Substitutions in a minibinder against HPr

The target was the phosphocarrier protein HPr from Alphaproteobacteria.

Target sequence: MIVTRNVLITNRRGLHARASAKFVTLATQQPLTVQVAKGGSTVTGTSIMGLMMLGAAKGDTITISAQGDGAAAVVDAMCELVEGKFGED

Starting binder sequence: NEIDRFLLKSILFIMKTLEEGALSKKELKKIVKKNVKKFAKKLRKQGASKEEMKMLKIAADSMYDEIENF

All structures and binding outcomes described here were predicted by computation, and none was measured in an experiment.

1. L8M scored level with the starting sequence, which remained the parent sequence. In binder helix 1, L8 lay against target A21, V24 and I48, and methionine covered the same nonpolar patch. Binder D4 also picked up a contact with target I48, without any evident benefit.

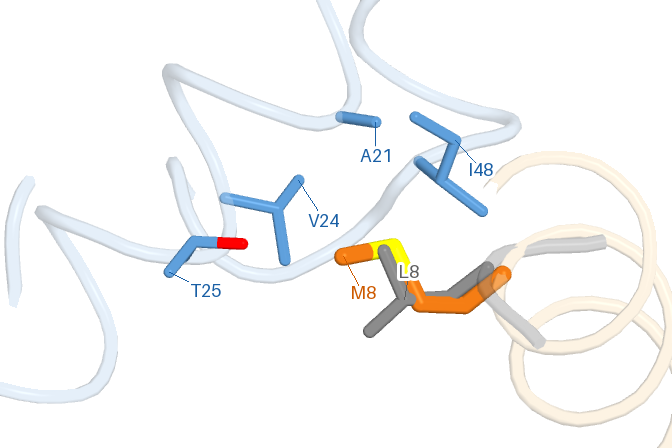
L8M, with the old side chain in gray, the new one in orange and target A21, V24, T25 and I48 in blue. Dashes in these pictures mark polar contacts in a single prediction; a bond that most other predictions lack is treated as absent in the text.

2. With E66L, predicted affinity rose, and this candidate became the parent sequence. E66, in binder helix 3, had formed a salt bridge with target R13, hydrogen-bonded to target H16 and rested against target R18, whereas leucine only grazed R18. Binder D65 took over the salt bridge, and binder L7 and S62 both gained contact with target M52. Meanwhile, binder I3 and M55 lost touch with target M49 and M53, respectively. The benefit may have come from this resettling of the interface more than from leucine's own contact.

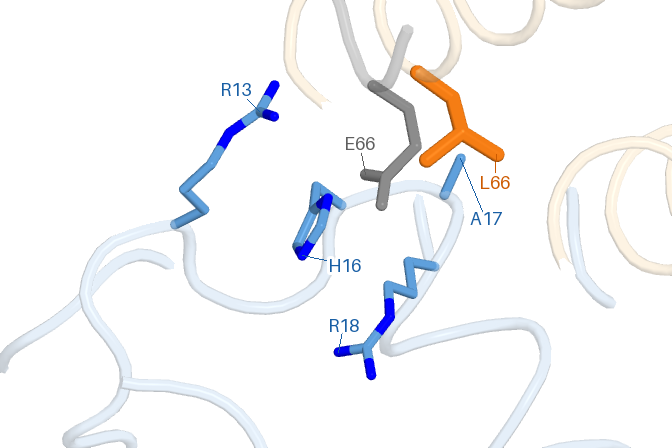
E66L beside target R13, H16, A17 and R18.

3. M15Y scored far below the parent sequence and was dropped. In binder helix 1, M15 had lain along target R18 and K22, but tyrosine kept only R18. Binder L7 and S62 lost target M52, and the salt bridge from binder D65 to target R13 disappeared. A new one between binder E19 and target R18 did not compensate. Flexible methionine probably fitted the aliphatic stems of the basic residues better than a rigid ring did.

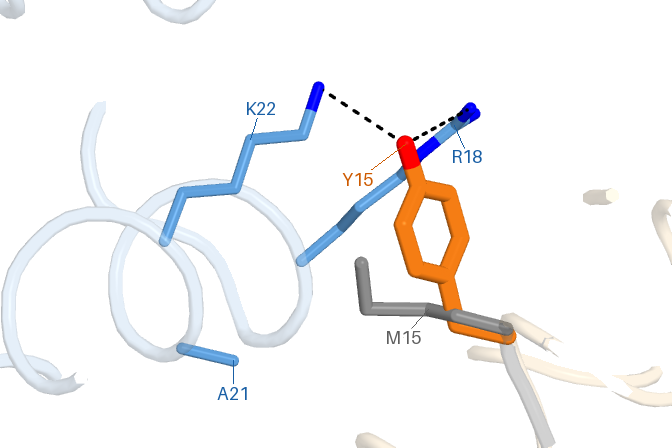
M15Y with target R18, A21 and K22.

4. Computed binding went down sharply with I11Q, which was not kept. I11, in binder helix 1, had touched target A17, A21 and I48. Glutamine retained only I48, and binder M15 lost target K22. A polar amide was likely a poor match for a patch whose side chains offered no hydrogen-bond partners.

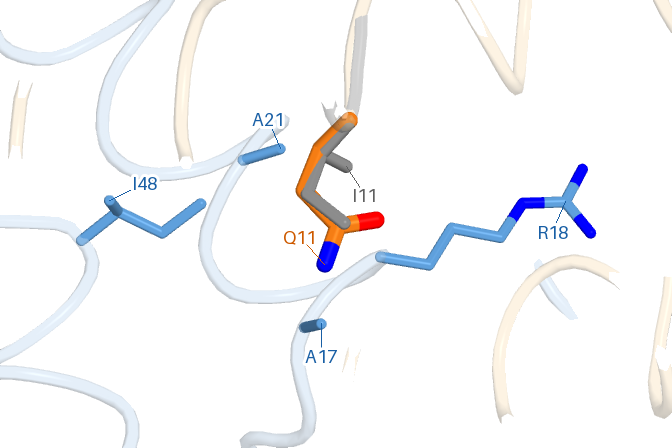
I11Q with target A17, R18, A21 and I48.

5. L8F was predicted to be tolerated but brought no gain, so the parent sequence kept L8. Phenylalanine met target A21, V24 and I48, just as leucine and methionine had. The position appeared to accept hydrophobic side chains of quite different shapes.

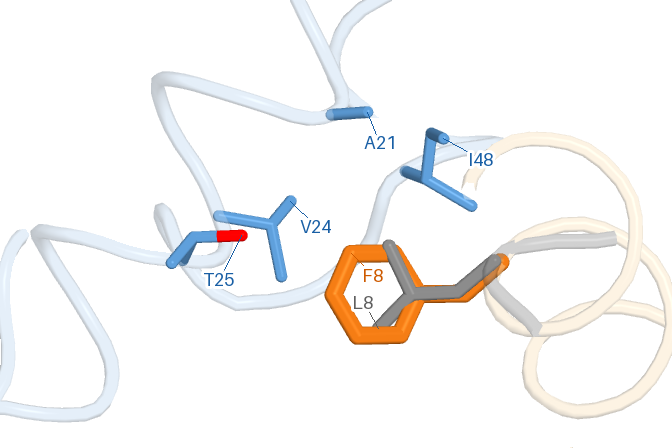
L8F beside target A21, V24, T25 and I48.

6. The predicted effect of L12V was negative, and the candidate was set aside. L12, in binder helix 1, had brushed target A21 and T25, while the shorter valine made no lasting contact with the target. Either the lost reach or valine's weaker preference for helices could have been responsible.

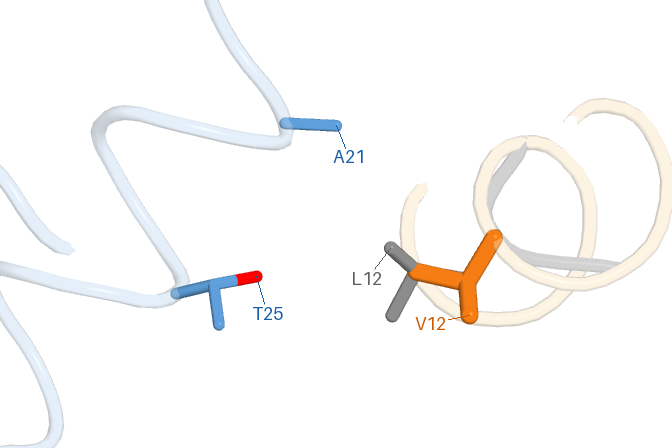
L12V with target A21 and T25.

7. D4I was predicted to be severely damaging and was rejected. Near the start of binder helix 1, D4 had hydrogen-bonded to target S47 and to the backbone of target I48 and M49, besides touching S47 and M49. Isoleucine kept only a nonpolar contact with M49. Aspartate is well suited to accepting hydrogen bonds from the exposed amides at the start of a helix, and it probably capped the target helix in this way.

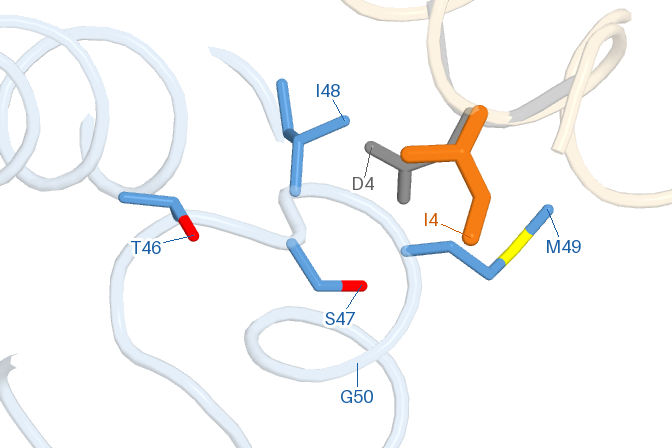
D4I with target T46, S47, I48, M49 and G50.

8. Predicted affinity fell steeply with D4Y, so D4 stayed. Tyrosine leaned against target S47 and M49 but made none of aspartate's hydrogen bonds, and an added contact between binder N69 and target R13 did not offset the loss. Together with D4I, this suggested that filling the space could not replace the polar interactions.

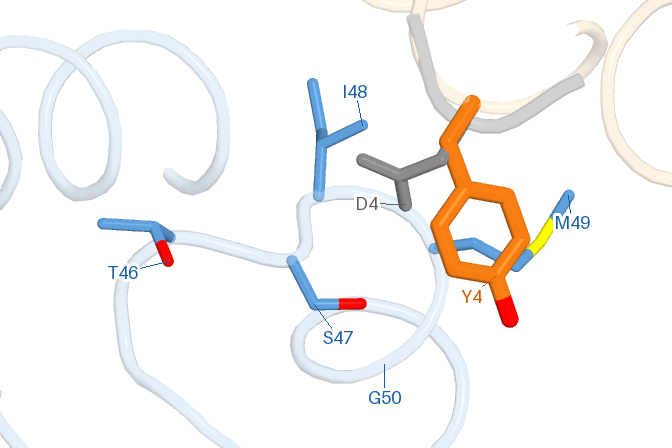
D4Y with target T46, S47, I48, M49 and G50.

9. A59R scored far below the parent sequence and was discarded. In binder helix 3, A59 had only skimmed target M49. Arginine reached target M52, but binder L7 and S62 lost that residue, and L7 also lost target I48. The long, charged side chain seemed to crowd a hydrophobic region where alanine had left room for its neighbors.

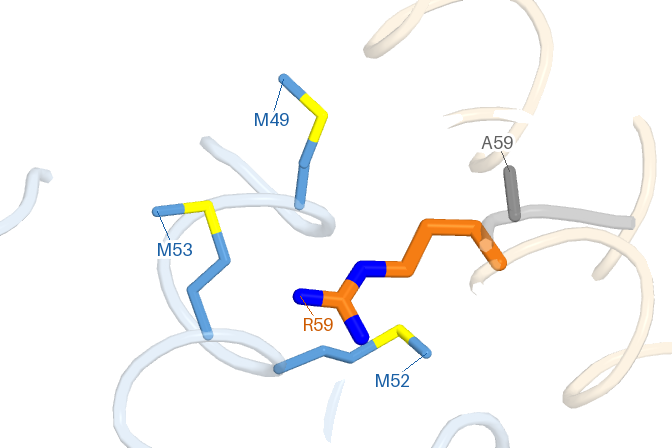
A59R beside target M49, M52 and M53.

10. With L12H, computed binding went down, and the parent sequence was unchanged. Histidine replaced leucine's light contacts with target A21 and T25 by a hydrogen bond to T25, while binder M15 lost target K22. The new bond may have been worth too little to pay for that loss and for stripping water from the polar groups.

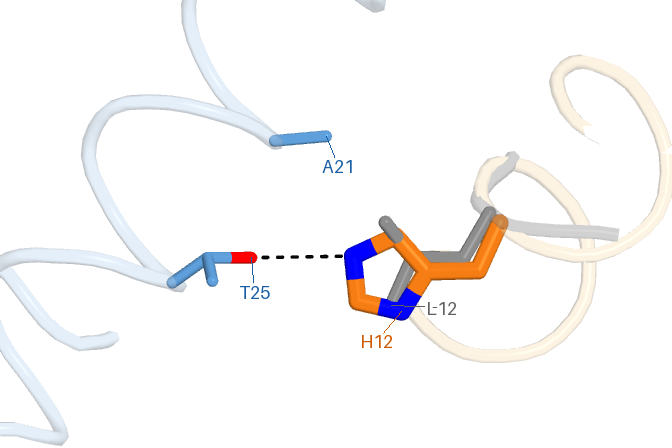
L12H with target A21 and T25.

11. L12Y had a negative predicted effect and was not carried forward. Tyrosine hydrogen-bonded to target T25 and the backbone of target A21, yet binder M15 again lost target K22. Since valine, histidine and tyrosine all scored below leucine, its advantage may have been that it suited the helix and reached the target without disturbing nearby contacts.

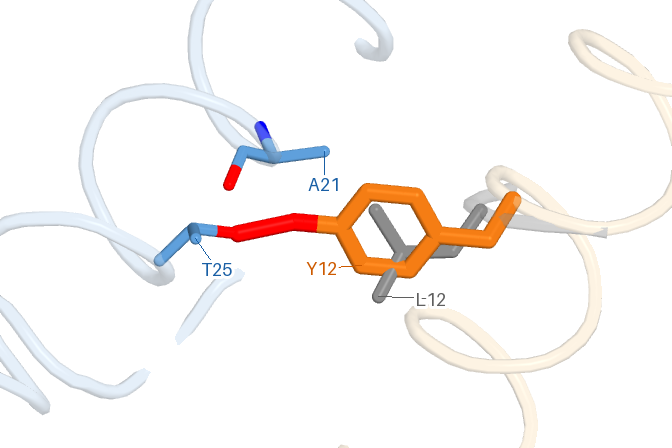
L12Y with target A21 and T25.

12. Predicted affinity fell with L66I, and L66 was retained. Isoleucine sat more firmly against target R18 than leucine had, but binder I11 lost target I48 and binder S62 lost target M52. Branching close to the backbone may have shifted the binder, trading contacts in the hydrophobic center for a closer local fit.

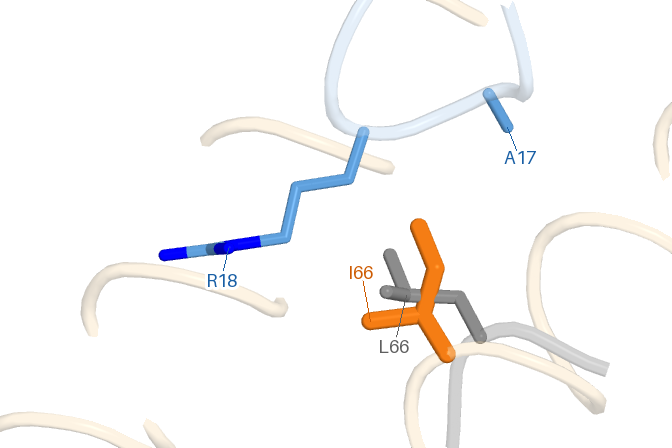
L66I beside target A17 and R18.

13. T17P was predicted to be damaging and was dropped. Neither threonine nor proline at this position in binder helix 1 held a contact with the target, and a new salt bridge from binder E19 to target R18 did not explain the decline. Proline lacks a backbone amide hydrogen and may have destabilized the helix.

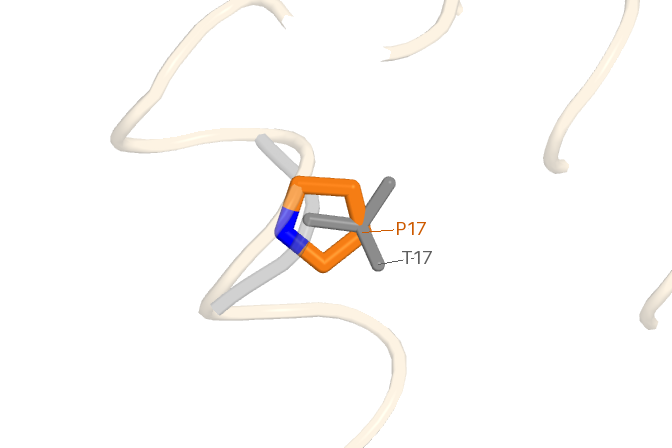
T17P in the binder, with no target residue near enough to be drawn.

14. N69Q left computed binding essentially unchanged and was not adopted. N69, in binder helix 3, had made only glancing contact with target R13. The longer glutamine lay against that arginine and hydrogen-bonded to it, but binder D65 lost its salt bridge to the same residue. The gain and loss plausibly canceled.

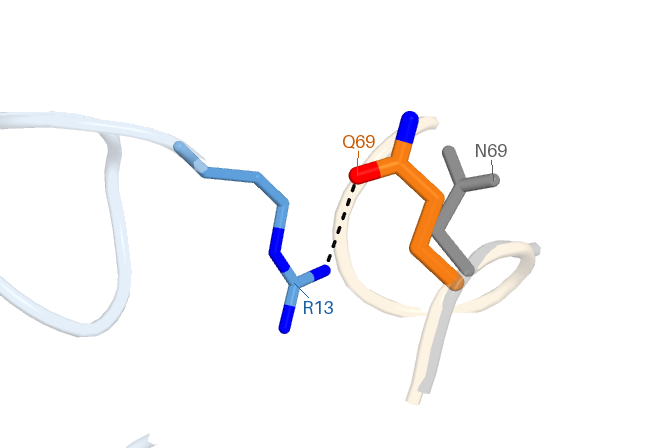
N69Q with target R13.

15. D65E scored about the same as the parent sequence, which kept D65. From binder helix 3, both aspartate and glutamate formed a salt bridge with target R13, whose flexible side chain could presumably accommodate either length.

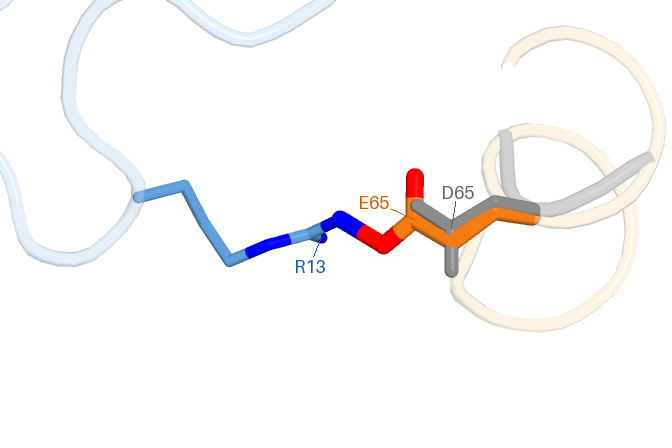
D65E with target R13.

16. I11V was predicted to be advantageous and was carried forward. Valine touched target A17, A21 and I48, as isoleucine had, so the contacts alone did not explain the gain. Unlike glutamine, it preserved the nonpolar character of the position, and its smaller size may have let helix 1 sit more comfortably against the target.

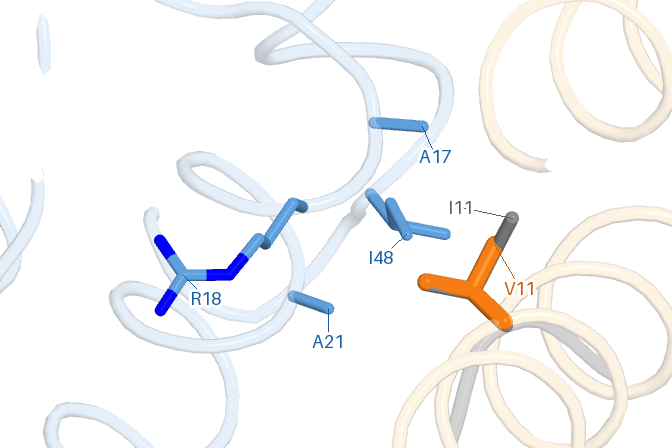
I11V with target A17, R18, A21 and I48.

The best candidate overall carried I11V/E66L. It scored far above the starting sequence, and its interface was predicted with confidence.

Final binder sequence: NEIDRFLLKSVLFIMKTLEEGALSKKELKKIVKKNVKKFAKKLRKQGASKEEMKMLKIAADSMYDLIENF

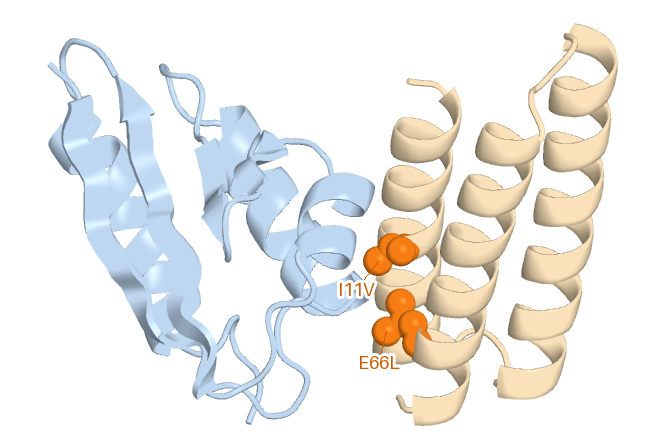
The final complex, with the target in pale blue, the binder in pale orange and the I11V/E66L side chains as orange spheres.

Against this target, the predictions favored a polar anchor beside a hydrophobic face on binder helix 1. The anchor was D4, hydrogen-bonded to target S47 and the backbone of target I48 and M49. Along the face, binder L7 met target I48, M49 and M52, while position 8 accepted leucine, methionine or phenylalanine against target A21, V24 and I48. Binder position 11 did best with small, nonpolar valine, and position 15 did better with flexible methionine than with tyrosine along target R18 and K22. Leucine was preferred at binder position 12 despite its light contact.

On binder helix 3, the favored arrangement placed M55 and I58 against target M49, S62 against target M52, and either acidic residue at position 65 opposite target R13. Leucine scored above both glutamate and isoleucine at binder position 66. Within the binder, the predictions argued against losing the carboxylate at 4, placing a polar side chain at 11, adding rings at 12 or 15, replacing the small A59 with a long charged residue, or putting proline inside helix 1. New hydrogen bonds and salt bridges did not by themselves raise predicted affinity, and the favored candidates were those that kept the hydrophobic contacts around target A21, I48 and M52.